Reshaping a minibinder for an HxlR-family regulator

A phenylalanine stands out at this site, an aromatic ring on a surface rich in arginine and lysine. It belongs to the target, an HxlR-family transcriptional regulator from Leptotrichiaceae, shown here as a sequence that may be just one domain. All structures and outcomes below come from computer prediction, with nothing measured in an assay.

Target: MVLIKIQKAFEILGKKWSGLVLYTLLEDPMRFTDIRRNIPELSDRVLAERLKELERLQLVKRNVYTRIPVKVEYELTKKGKELEKSMREIEIWAEDNL

Starting binder: QRFSLSKLYSLADAISDEEDPFKAFEKYARKRGKTVDDVLDAIFEAGDVADDDDRELYRLLLSSLAEILEESGNYELAEKVKRKLEQ

The 87-residue binder meets the target mainly through helices 1 and 4. Each step changes the parent, the best binder so far.

Step 1. When Asp54→Leu, Leu60→Gly and Glu67→Ile are applied in helix 4, predicted binding weakens sharply. In the parent, Asp54 forms salt bridges with target Lys52 and Arg62, Leu60 rests on target Thr66 and Val70, and Glu67 touches target Ile68. The variant has no reliable pose. Lost charge pairing, lost packing and a helix loosened by glycine are all plausible causes.

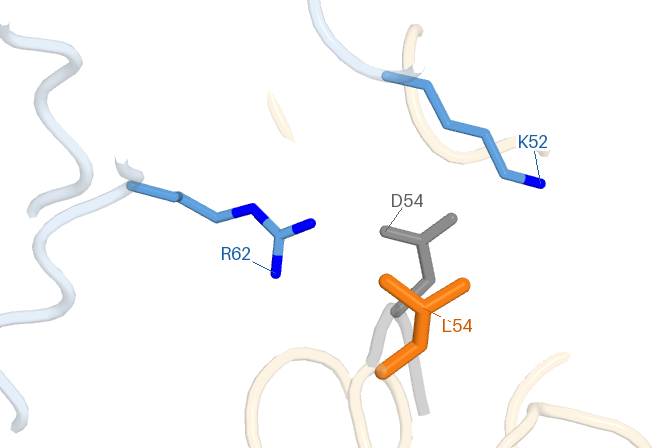
Binder Asp54→Leu beside target Lys52 and Arg62, with the old side chain gray, the new one orange and target residues blue. The close-ups each come from a single predicted structure, whose polar contacts are dashed; the text follows the consensus of the predictions, so the two can differ.

Step 2. For the variant with Phe3→Tyr and Leu57→Pro, modelled binding deteriorates greatly. The parent's Phe3, in the opening loop, lies against target Arg45, while Leu57 contacts target Arg62 and Val72. No trustworthy complex emerges. Proline cannot donate a backbone hydrogen bond and may disrupt helix 4, though its effect is not isolated.

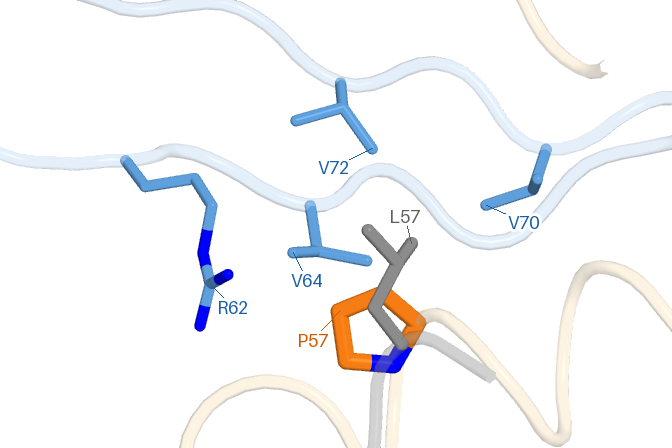
Binder Leu57→Pro near target Arg62, Val64, Val70 and Val72.

Step 3. Following Asp13→Phe, the target is expected to be bound less well than by the parent. Asp13, in helix 1, hydrogen-bonds to the backbone of target Phe32 and Thr33 and to the Thr33 side chain, while its own backbone bonds to target Arg31. A phenyl ring cannot replace the carboxylate as an acceptor, which may explain why the variant's placement is uncertain.

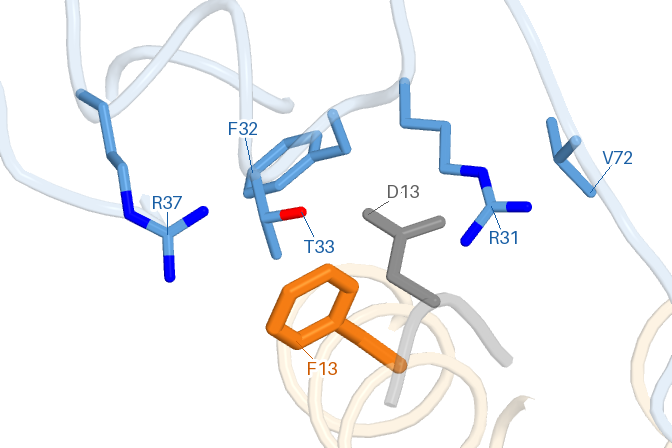
Binder Asp13→Phe near target Arg31, Phe32 and Thr33.

Step 4. With Arg2→Pro and Phe3→Trp, predicted binding stays about the same, and the parent is kept. These loop positions give up their respective contacts with target Glu49 and Arg45. Elsewhere, binder Ser6 reaches target Phe32 and binder Tyr9 reaches target Val72 and Tyr74, while Asp13 loses some hydrogen bonds. The gains may offset the losses.

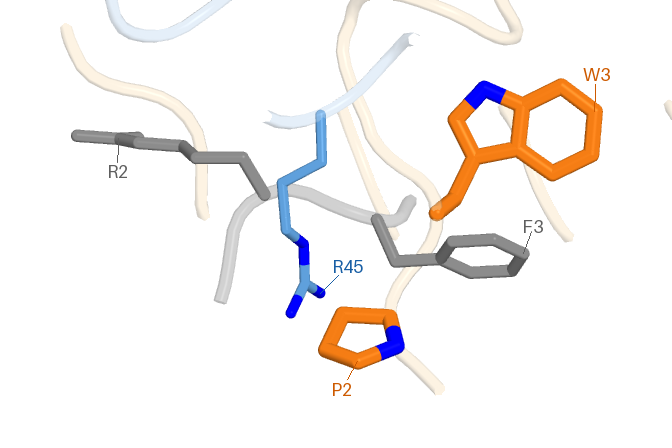
Binder Arg2→Pro and Phe3→Trp near target Arg45, with the old binder laid onto the new pose.

Step 5. For the variant with Phe3→Tyr, Tyr9→Phe and Asp51→Asn, computed binding deteriorates. The parent's Tyr9, in helix 1, leans on target Phe32 and hydrogen-bonds to target Arg62, and Asp51, in a loop, pairs with target Lys52. The changes remove that hydroxyl and that charge and add a hydroxyl at position 3. Without a dependable pose, the cause remains open.

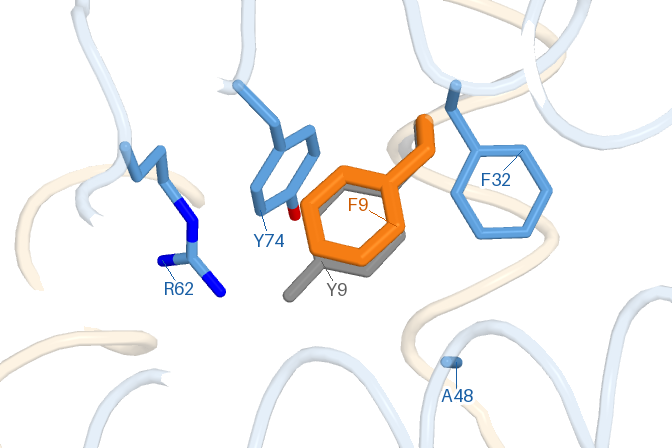
Binder Tyr9→Phe among target Phe32, Ala48, Arg62 and Tyr74.

Step 6. Following Tyr9→Leu, the target is predicted to be bound far better, and this variant becomes the parent. Leucine gives up the hydrogen bond to target Arg62 but nestles against target Phe32 and Tyr74. Binder Ser6 also reaches Phe32, while binder Arg2 leaves target Glu49. This lone change suggests that a compact aliphatic side chain fits these aromatic rings better than another ring does.

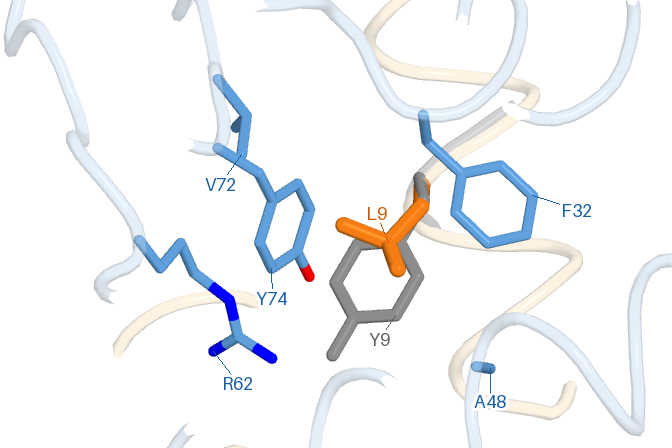
Binder Tyr9→Leu among target Phe32, Ala48, Arg62, Val72 and Tyr74.

Step 7. When Ser10→Val and Ser16→Asp are applied in helix 1, the modelled interaction strengthens, and both are carried forward. Each serine only grazes the target. Val10 now adds nonpolar contact with target Phe32 and Thr33, while Asp16 forms a salt bridge with target Arg31 and lies against target Lys71. Binder Asp17 switches its pairing from target Arg67 and Lys71 to Arg31. Either change, or both, could supply the gain.

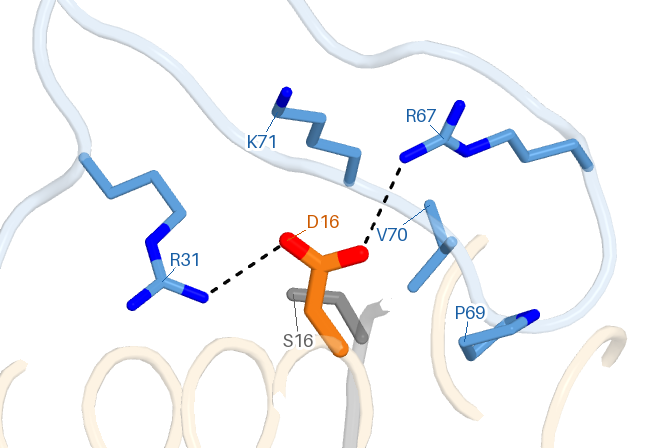
Binder Ser16→Asp near target Arg31, Arg67, Pro69 and Lys71.

Step 8. For the variant with Asp16→Gln, Asp54→Glu and Leu60→Glu, predicted binding deteriorates. Gln16 offers target Arg31 a neutral hydrogen bond in place of a salt bridge. Glu54 holds target Lys52 but misses target Arg62. Glu60 keeps leucine's contacts with target Val64 and Thr66, yet brings a charge to a largely nonpolar spot. Poorer charge matching is a reasonable inference.

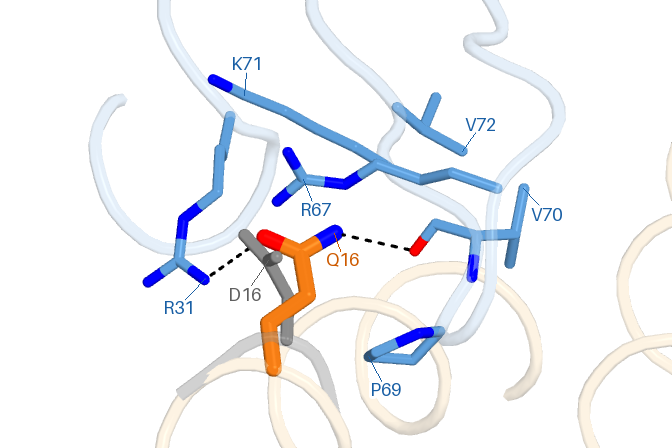
Binder Asp16→Gln near target Arg31, Arg67, Pro69 and Lys71.

Step 9. Following Leu9→Tyr, Asp16→Ser and Ser64→Asn, the target is expected to be bound far worse. Tyr9 keeps the parent's contacts with target Phe32, Val72 and Tyr74 and adds hydrogen bonds to target Arg62 and Tyr74, but binder Asp13 loses bonds to target Arg31 and Phe32. Ser16 forfeits the Arg31 salt bridge, while Asn64, in helix 4, preserves serine's bond to the target Val70 backbone. As in step 6, tyrosine's extra hydrogen bonding seems a poor trade for leucine's fit.

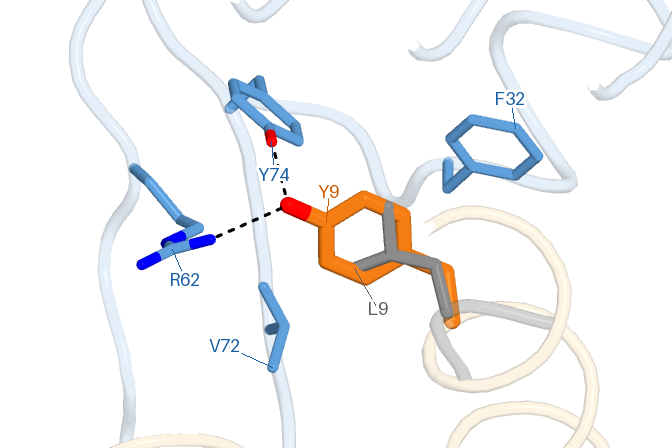
Binder Leu9→Tyr among target Phe32, Arg62, Val72 and Tyr74.

Step 10. With Asp17→Met and Asp54→Glu, computed binding is essentially unchanged, so the parent stays. Met17, in helix 1, lies along target Arg31 instead of pairing with its charge. Glu54 again retains target Lys52 and loses target Arg62. Those lost salt bridges appear dispensable here, which points toward position 16 or 60 as the trouble in step 8.

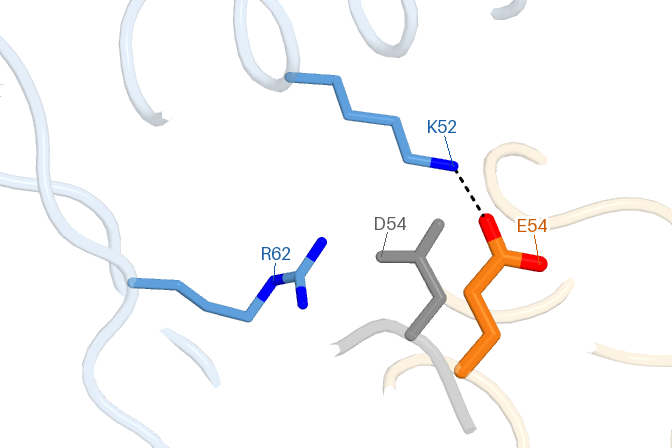
Binder Asp54→Glu beside target Lys52 and Arg62.

Step 11. For the Asp38→Glu variant, predicted binding holds about level, and the change is not kept. Neither side chain makes lasting contact with the target from this position in helix 3. Keeping the charge while lengthening the side chain presumably matters little away from the interface.

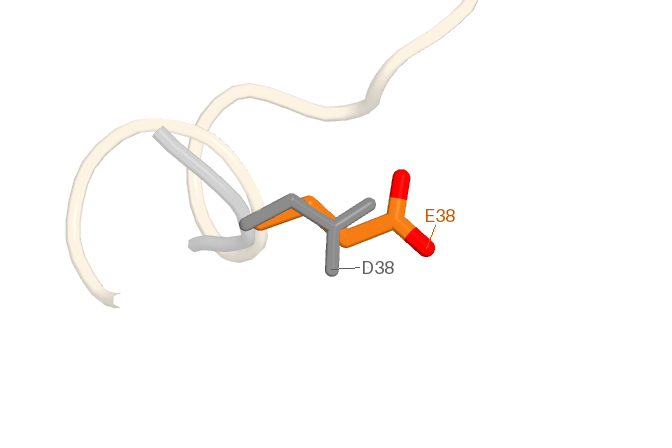
Binder Asp38→Glu, with no target residue close enough to be drawn.

Step 12. Following Leu9→Thr and Asp13→Glu, the target is predicted to be bound much less well. The smaller, more polar Thr9 touches target Val72 but no longer reaches target Phe32 or Tyr74. Glu13 preserves the hydrogen bonds to Phe32 and target Thr33, though its backbone bond to target Arg31 disappears, as does binder Asp16's salt bridge. Both an underfilled aromatic patch and an overlong acid could contribute.

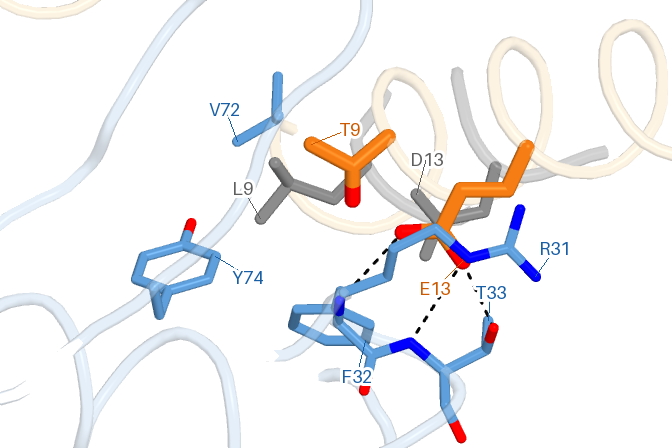
Binder Leu9→Thr and Asp13→Glu near target Arg31, Phe32, Thr33, Val72 and Tyr74.

Step 13. When Leu57→Lys, Leu61→Ile and Ser64→Ala are applied in helix 4, modelled binding weakens greatly. Lys57 puts a positive charge beside target Arg62, and binder Asp54 loses its bridge to that arginine. Ile61 gives up leucine's contact with target Val70, and Ala64 has no hydroxyl to bond to the Val70 backbone. Repulsion may thus compound a looser hold on this loop.

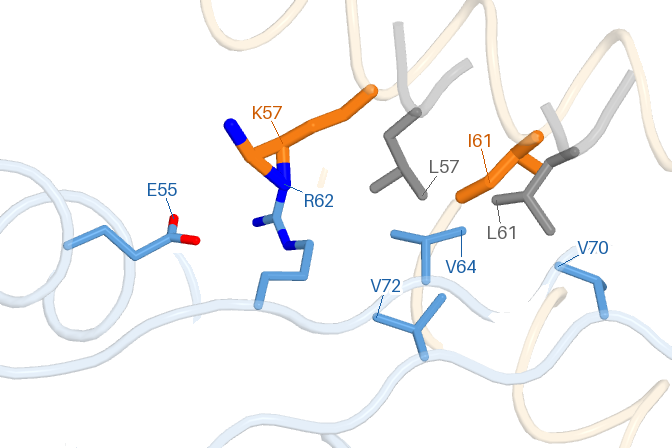
Binder Leu57→Lys and Leu61→Ile near target Arg62, Val64, Val70 and Val72.

Step 14. For the variant with Leu5→Asp and Asp13→Met, predicted binding deteriorates steeply. Leu5, in helix 1, only brushes target Arg62, whereas Asp13 is closely bonded to target Phe32 and Thr33. The complex cannot be modelled reliably. Losing the carboxylate is the likelier cause, echoing step 3, although Asp5 may share responsibility.

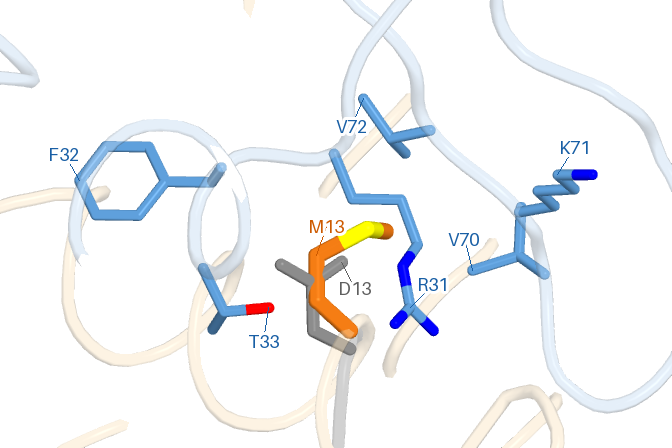
Binder Asp13→Met near target Arg31, Phe32 and Thr33.

Step 15. Following Leu57→Ile, the target is expected to be bound less well. Both isomers touch target Arg62 and Val64. Elsewhere, binder Asp16 slips off target Lys71, and binder Ser64 gains a hydrogen bond to the target Arg67 backbone. These small shifts do not clearly explain the decline.

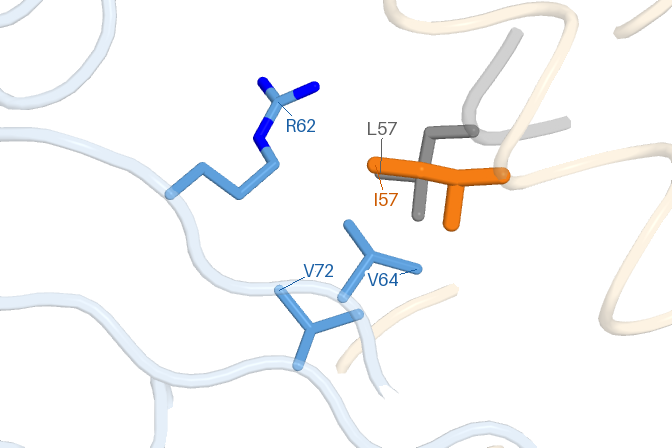
Binder Leu57→Ile near target Arg62, Val64 and Val72.

Step 16. When Ser6→Ala, Lys7→Asp and Leu57→Val are applied, the predicted interaction strengthens, and all are kept. In helix 1, Ala6 retains serine's contacts with target Phe32 and Asp44 and adds target Arg45. Lys7 has no stable partner, but Asp7 forms a salt bridge with Arg45, which also bonds to the backbone of binder Arg2. Val57 keeps target Arg62 and loses target Val64. The charge reversal is an appealing explanation, though no variant tests it alone.

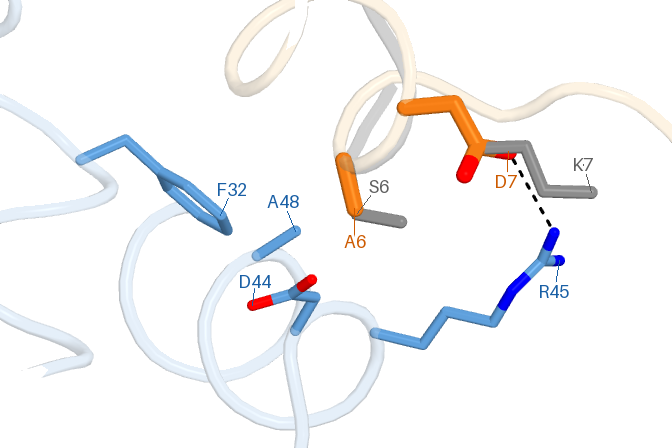
Binder Ser6→Ala and Lys7→Asp near target Phe32, Asp44, Arg45 and Ala48.

This last variant is the best overall, with a confidently modelled interface and far better predicted binding than the start. It carries Ser6→Ala, Lys7→Asp, Tyr9→Leu, Ser10→Val, Ser16→Asp and Leu57→Val.

Final binder: QRFSLADLLVLADAIDDEEDPFKAFEKYARKRGKTVDDVLDAIFEAGDVADDDDREVYRLLLSSLAEILEESGNYELAEKVKRKLEQ

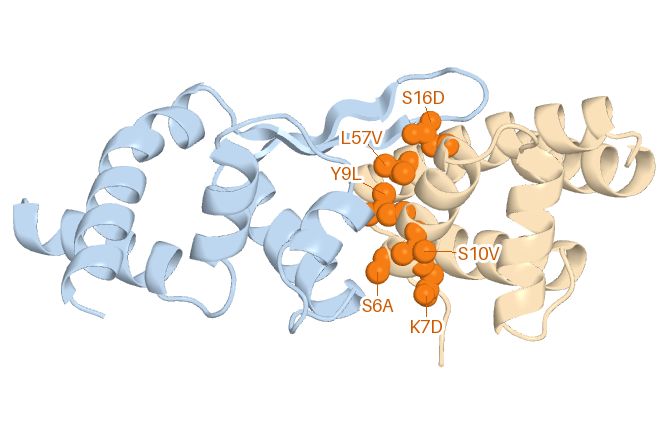
The final complex, with the target pale blue, the binder pale orange and side chains that differ from the start as orange spheres.

The predictions favor a binder that surrounds target Phe32 with compact nonpolar side chains and meets the nearby positive charges with acids. The clearest preferences are leucine at binder position 9, against target Phe32, Val72 and Tyr74, and aspartate at position 13, bonded to the target backbone at Phe32 and Thr33. Support from combined changes extends to Ala6 and Val10 beside Phe32, Asp7 facing target Arg45, and Asp16 facing target Arg31 and Arg67.

On helix 4, the favored designs keep an acid at 54 for target Lys52, leucine or valine at 57, leucine at 60 and 61, and a hydrogen-bonding side chain at 64 for the target Val70 backbone. The predictions argue against aromatic or small polar residues at 9, replacing Asp13, and isoleucine at 57. More tentatively, they discourage proline or glycine within helix 4 and a positive charge beside target Arg62.